A protein surface that mixes oily side chains with charged ones poses a problem of balance. A binder gains by shielding the oily groups from water, but each polar group it covers along the way needs a new partner. Here that surface belongs to a NIPSNAP domain-containing protein from Caldilineaceae, and the binder is a nanobody.

The target sequence is: MYINRRTFSTRIGRGEDAVSILKTGAKRLGWKPIYRILTSHFGTFGEVQLELEFETLADYEQFWADFDAAPETAGIMAQWLETVQEGGTNELWEVA

The starting nanobody is: EVQLVESGGGLVQAGGSLRLSCVASGIIVSKRVLAWYRQPPGNERDWVATIYQEIIDYADSVKGRFTVSRDNAKNTLYLQMNSLEPEDTATYYCWDYIRGIWGQGTLVTVSS

A model of the two together, with the target as the first chain:
């Protein structure tokens, strides 16, 4: 099993908007993998994490290919880029 | 498979210009959030610019000197760098936001 963890720094005051965009986007796109949205309780302020679970690397690749191809993606990304700062990380972890 | 290949780096005197290229495969450049980053020697990677459709954003340190563009027929992203300064010395990377994939980098050295 793999966990894709994406970490984002939100613009000042936009943390709730970022969470809302992720939740709404996942619903609009009908995301099938188990996912979770995390906000920092202690630690770096203004960070949001998205974690998705995949059984295989092929499932991971297909999921993001489907995201790229979806007609809704352009609108979601336009809103997203208004709420987050540049940078962030994209990690893929294998559960031992 | 997504690949990004940078080229066009080299040695240039201060005040000079260079144009960097990032040739992409496995994605369509006009449909992706793409970025330029740079890593000065001994430092972390710094954001330079991001392009998504008609939206282009630049780091303050490069505004007015650097211009991002693309050639959709060649599936290529460009970074035109003008009025180069020694502090622009770095390895420059192309980055795909969705897949989190980096190119191999191209070295730019600006001498006084």
């Amino acid at each position: 099993m793999y966990i894709n963890r994406r970490t984002f720094s939100t613009r000042i005051g936009r943390g709730e908007d970022a969470v809302s965009i992720l939740k709404t986007g996942a619903k609009r796109l009908g995301w099938k993998p188990i996912y979770r949205i995390l906000t920092s309780h202690f630690g770096t302020f203004g960070e949001v994490q998205l974690e998705l679970e995949f059984e295989t690397l092929a499932d991971y690749e297909q999921f993001w290919a489907d995201f790229d191809a979806a007609p809704e993606t352009a609108g979601i990304m336009a809103q997203w880029l208004e709420t987050v700062q540049e940078g962030g990380t994209n990690e893929l972890w294998e559960v031992a | 498979e997504v690949q990004l290949v940078e080229s066009g780096g080299g040695l240039v005197q201060a005040g000079g210009s260079l144009r960097l290229s990032c040739v992409a495969s496995g994605i369509i450049v006009s449909k992706r959030v793409l970025a330029w980053y740079r890593q000065p020697p001994g430092n972390e990677r710094d954001w330079v610019a991001t392009i998504y459709q008609e939206i282009i954003d630049y780091a303050d340190s490069v505004k007015g000197r650097f211009t991002v563009s693309r050639d959709n027929a060649k599936n290529t992203l460009y970074l035109q760098m003008n009025s180069l300064e020694p502090e622009d010395t770095a390895t420059y990377y192309c980055w795909d936001y969705i897949r989190g994939i980096w190119g191999q980098g191209t070295l730019v050295t600006v001498s006084s």

Residues are numbered sequentially along each chain, without an antibody numbering scheme. All structures and outcomes come from a prediction model, and real binding may differ. Each mutant is built on the baseline, the best design so far, and compared with it. The first baseline is the starting nanobody, which the model cannot place reliably on the target.

Following Y52F and Y97W, predicted binding to the target is reduced. The first mutation removes a hydroxyl from the binder's CDR2, and the second enlarges an aromatic ring in CDR3. Neither baseline nor mutant has a dependable placement, so there are no contacts to explain the decline.

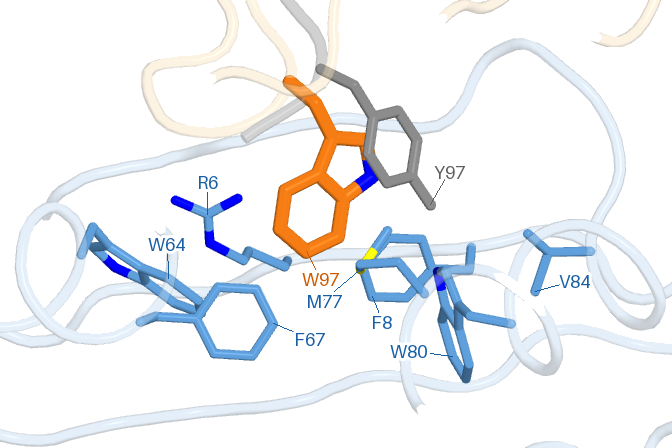
Y97W is shown near target F8, M77 and W80, with the old side chain gray, the new one orange and target residues blue. Each close-up shows one of several predicted models, with close polar atoms joined by dashes; the text follows the consensus of the predictions, so the two can differ.

Relative to the baseline, R32Y, Y97F and R99H together make the nanobody a poorer predicted binder. Two arginines, in CDR1 and CDR3, give way to rings, and position 97 loses its hydroxyl. The binding mode remains uncertain, and the three effects cannot be separated.

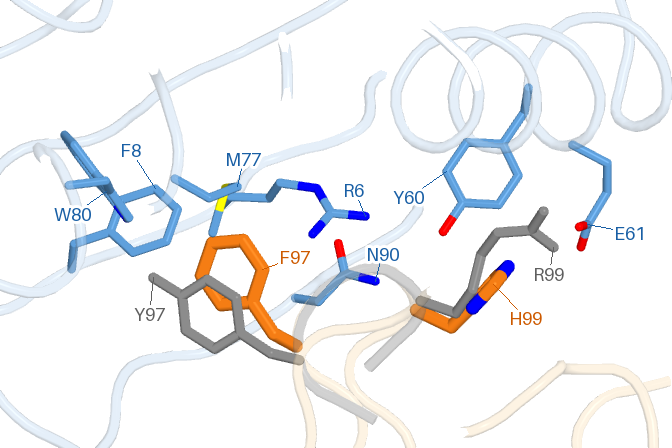
Y97F and R99H are shown with target R6, F8, Y60, E61 and W80.

The R32N and G100D mutant, set against the baseline, is expected to bind more weakly. It removes a positive charge from CDR1 and adds a negative one to CDR3. With the complex still unresolved, neither change can be tied to a partner on the target.

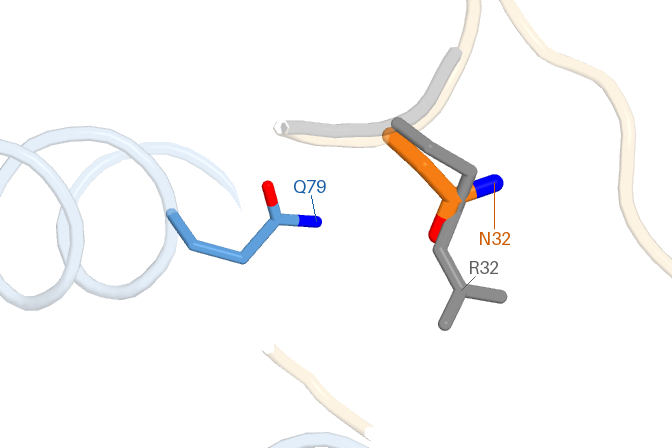
R32N is shown beside target Q79, with the old binder laid onto the new pose.

V33I, Q53A and I98P on the target: a probable impairment, by prediction. These mutations touch all three CDRs, and proline both restricts the CDR3 backbone and removes a hydrogen bond donor. Again no trustworthy interface emerges to show what matters, and the starting sequence remains the baseline.

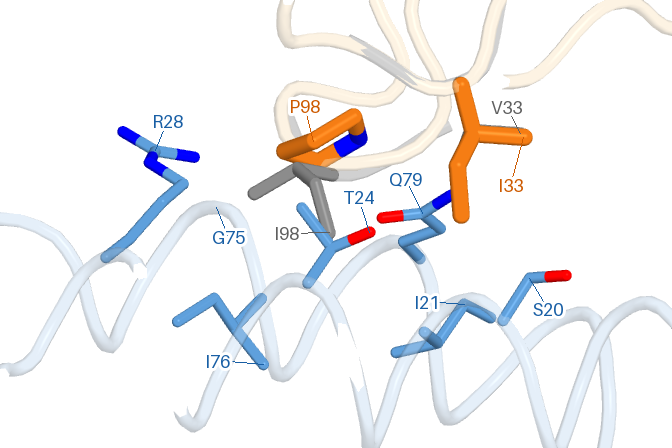
I98P and V33I are shown with target I21, T24, I76 and Q79, with the old binder laid onto the new pose.

Following I98Y and R99M, predicted binding is enhanced. The nanobody now settles into a defined position. Its Y98 lies against target W64, F67, D68 and M77 and makes a backbone hydrogen bond with R6. Its M99 rests against target E61 and W64 and makes a backbone hydrogen bond with Y60. An aromatic ring and a flexible, uncharged chain plausibly suit this largely hydrophobic patch, though the credit belongs to the pair. Both mutations enter the baseline.

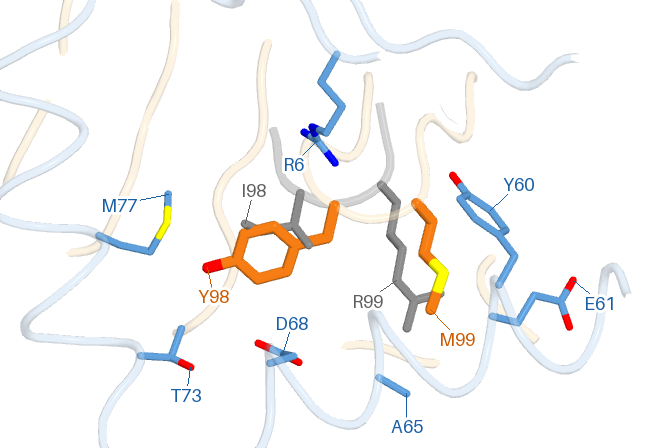
I98Y and R99M are shown with target R6, Y60, E61, D68 and M77.

Relative to this baseline, R32K makes the nanobody a much poorer predicted binder. In CDR1, R32 lies against target D68 and forms a salt bridge with it, whereas the lysine mutant has no reliable placement. The charge is unchanged, so the likely loss is arginine's reach and its flat guanidinium group, which can offer a carboxylate several hydrogen bonds.

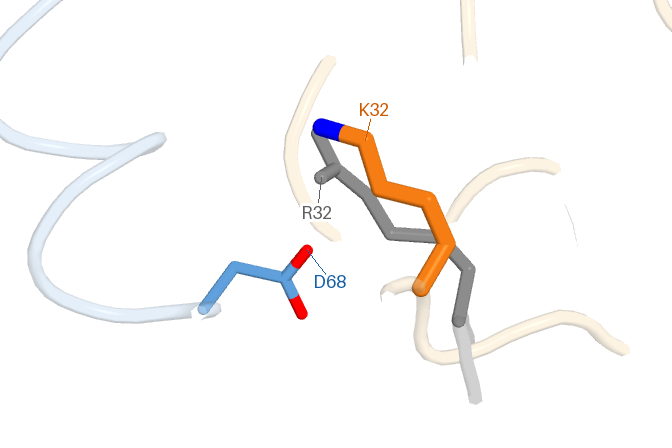
R32K is shown beside target D68.

The Y52L, Y97S and Y98S mutant is predicted to be a far weaker binder than the baseline. Binder Y52 covers target M77 and L81, Y97 touches M77 and hydrogen bonds to W80, and Y98 spans the patch around F67. With all three rings gone, the defined binding mode disappears. Two small polar serines probably leave too much oily surface uncovered, but this mutant cannot apportion the blame.

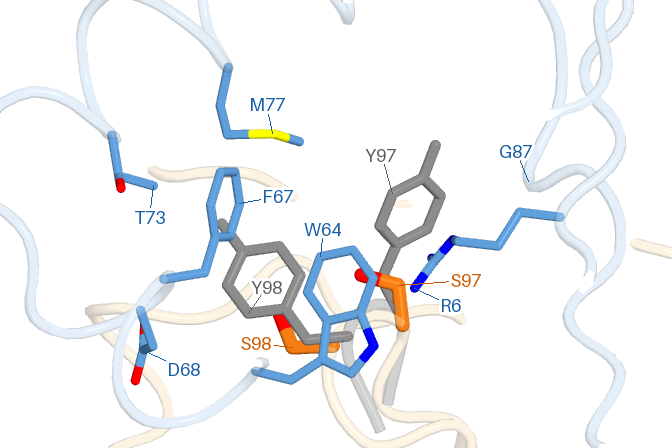
Y98S and Y97S are shown with target R6, W64, F67 and M77, with the mutant laid onto the earlier design's pose.

G100D on the target: a probable impairment in the model. Binder G100, in CDR3, only grazes target Y60 and N90, and with aspartate there the placement becomes uncertain. Those faint contacts do not explain the result, although this version of the loop may tolerate the added charge or reduced flexibility poorly.

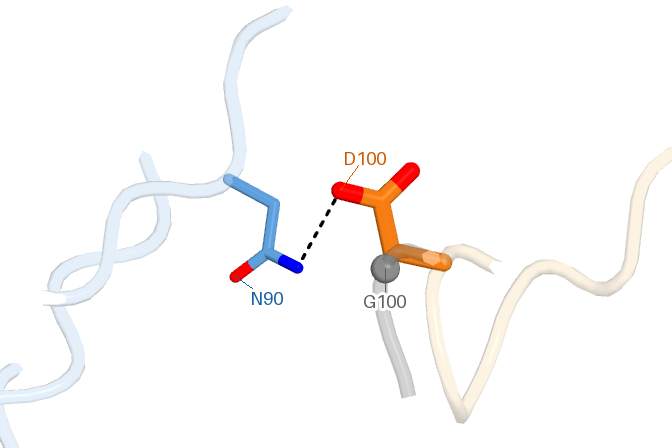
G100D is shown beside target N90.

Following D57S, Y98I and M99R, predicted binding is reduced. In CDR2, D57 gives up a salt bridge with target R11, and serine touches E86 instead. The other two mutations restore the starting CDR3. I98 keeps the backbone hydrogen bond with target R6 but leaves W64, while R99 meets W64 and A65 without methionine's backbone bond to Y60. Binder R32, Y52 and W95 also lose contacts, which new ones from W47 and Y97 apparently fail to offset.

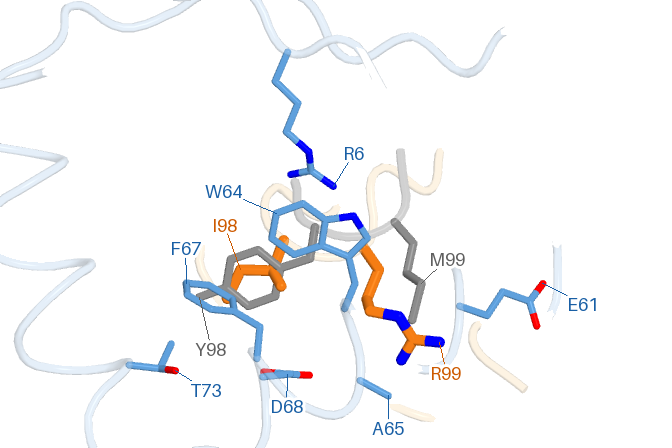
Y98I and M99R are shown with target R6, E61, W64, F67 and D68.

Relative to the baseline, Y52L, D57K and Y98I make the nanobody a better predicted binder. L52 keeps tyrosine's contacts with target M77 and L81 and adds A78, suggesting that a branched aliphatic chain fits this helix face. K57 trades the salt bridge with target R11 for one with E82, despite now having a like charge in R11 nearby. I98 touches less than tyrosine does but retains W64, F67 and the backbone bond with R6.

Elsewhere, binder V33 reaches target M77 and L81, and framework Y37 hydrogen bonds to the backbone of G87, while Y97 and M99 each lose a backbone bond. All three mutations are carried forward. Each substitution or position has already appeared in an unsuccessful combination, a reminder that a group's result says little about any one member.

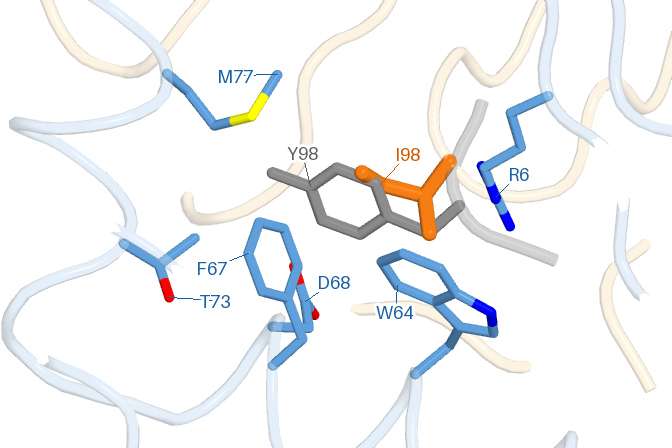
Y98I is shown with target R6, W64, F67, D68 and M77.

The L52E and W95F mutant, set against the new baseline, is expected to bind far more weakly. Binder L52 sits on target M77, A78 and L81, and W95 lies against G87. The model can no longer place the mutant with confidence. A carboxylate would find no partner among those nonpolar helix residues, which makes it a plausible culprit, though the smaller ring at 95 may contribute.

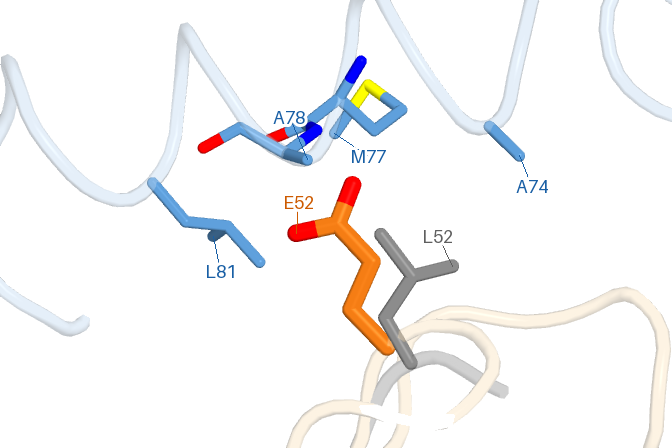
L52E is shown with target A74, M77, A78 and L81, with the mutant laid onto the earlier design's pose.

T50N on the target: a probable impairment, and a large one by prediction. In CDR2, T50 only brushes target L81, and asparagine is just as loosely engaged with L81 and E86. Binder Y97 and M99 even regain backbone hydrogen bonds, although M99 stops resting against target Y60. The contacts do not account for so large a drop. Threonine's branched shape may help support the binder's own strand.

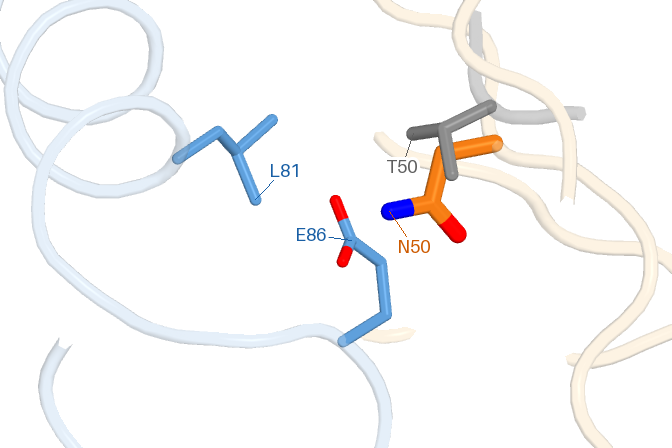
T50N is shown with target L81 and E86.

Following Y97E and I98V, predicted binding is sharply reduced. Binder Y97 nestles among target F8, M77 and W80 and hydrogen bonds to W80, while I98 lies against W64 and F67. The mutant has no dependable binding mode. Glutamate brings a charge into hydrophobic surroundings and valine shortens the neighboring side chain, so both could be costly.

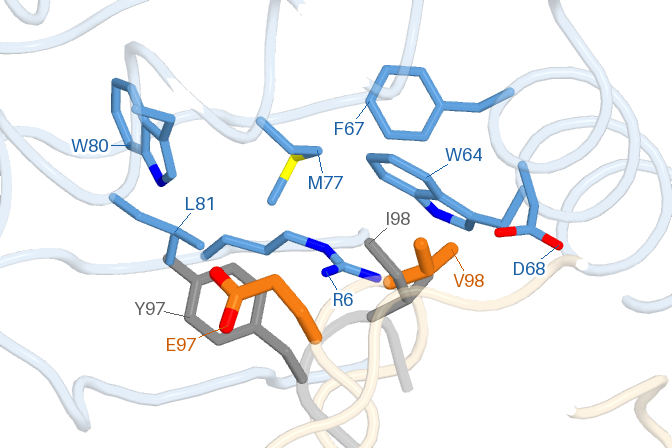
Y97E and I98V are shown with target R6, W64, F67, M77 and W80.

Relative to the baseline, K31R, Y97L and G100L make the nanobody a poorer predicted binder. Position 31 in CDR1 stays at the fringe of target D68. L97 touches M77 and L81 but gives up F8 and W80, including the hydrogen bond, while L100 spreads over F8, G88, T89 and N90. The nanobody shifts, gaining hydrogen bonds from Q53 to the target backbone but losing the one from Y37 to G87. The new contacts seem not to repay those surrendered.

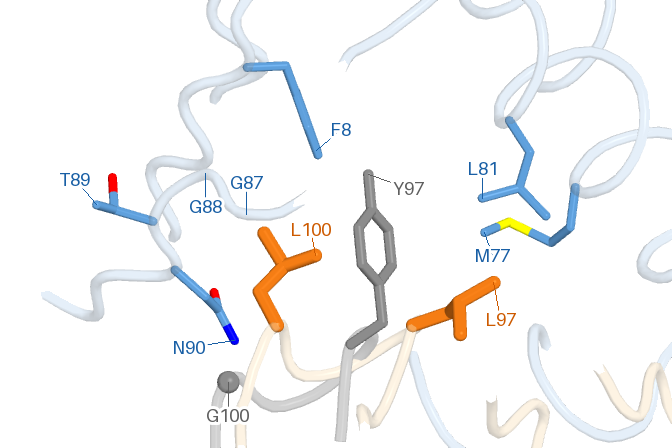
Y97L and G100L are shown with target F8, M77, L81 and N90.

The G100D mutant, set against the current baseline, is predicted to be a far stronger binder. Where glycine hardly reaches target N90, aspartate lies against it and forms a hydrogen bond, a natural pairing of carboxylate and amide. Binder L52 gains target A74 and I98 gains D68. This comes despite I98 leaving W64, M99 losing contacts with Y60 and N90, and binder D96 approaching the like charge of D68.

The same mutation lowered predicted binding before Y52L, D57K and Y98I were in place. Those changes presumably position the loop so that aspartate can use N90, which is why a rejected mutation can deserve another test. D100 joins the baseline.

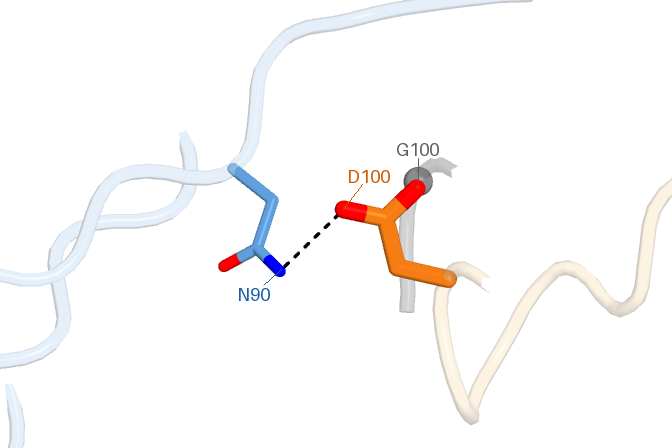
G100D is shown next to target N90.

Y97L on the target: a probable impairment, computed to be severe. The contacts of binder Y97 with target F8, M77 and W80 give way to an uncertain placement. Because this mutation stands alone, it shows that hydrophobicity is not enough here. Tyrosine's broad ring, its hydrogen bond to W80, or both appear to be needed.

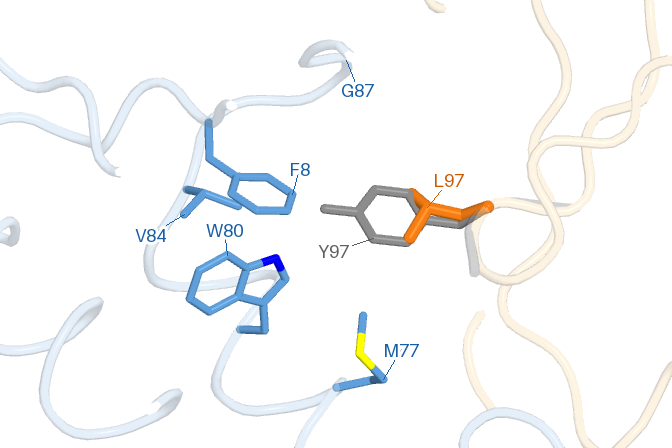
Y97L is shown with target F8, M77, W80 and V84, with the mutant laid onto the earlier design's pose.

The best design overall carries Y52L, D57K, R99M and G100D. It is predicted to bind far better than the starting nanobody, with a confidently modelled interface.

Its sequence is: EVQLVESGGGLVQAGGSLRLSCVASGIIVSKRVLAWYRQPPGNERDWVATILQEIIKYADSVKGRFTVSRDNAKNTLYLQMNSLEPEDTATYYCWDYIMDIWGQGTLVTVSS

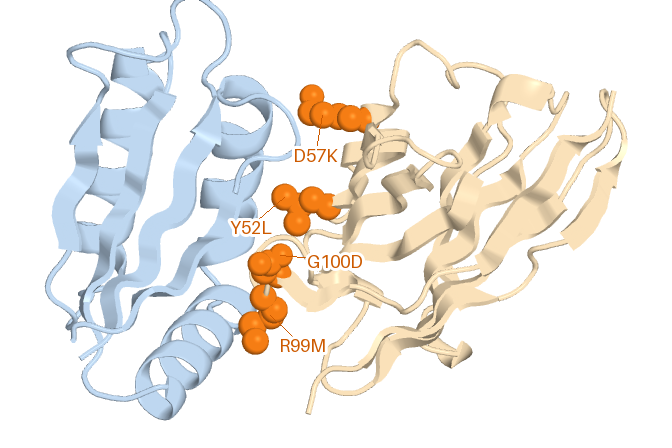
The whole final complex is shown with the target pale blue, the binder pale orange and side chains that differ from the start as orange spheres.

The predictions favor a binder that covers this target's hydrophobic helix faces and pairs with the polar groups around them. In CDR3, that means tyrosine at 97 against target F8, M77 and W80, isoleucine at 98 against F67 and M77, and methionine at 99 against W64 and A65. Binder V33, L52 and I55 extend the nonpolar cover across target M77, A78 and L81, though several of these preferences rest on combined mutations or contacts alone.

Around that core, the predictions favor arginine at 32 for target D68, lysine at 57 for E82, threonine at 50 beside L81 and E86, and aspartate at 100 for N90, provided the rest of the interface supports it. Framework Y37 and W47 hold the target loop at G87 and E86. The model disfavors acidic or small polar side chains in the hydrophobic core, and it warns against assuming that R32K, T50N or Y97L is harmless because the side chains seem similar.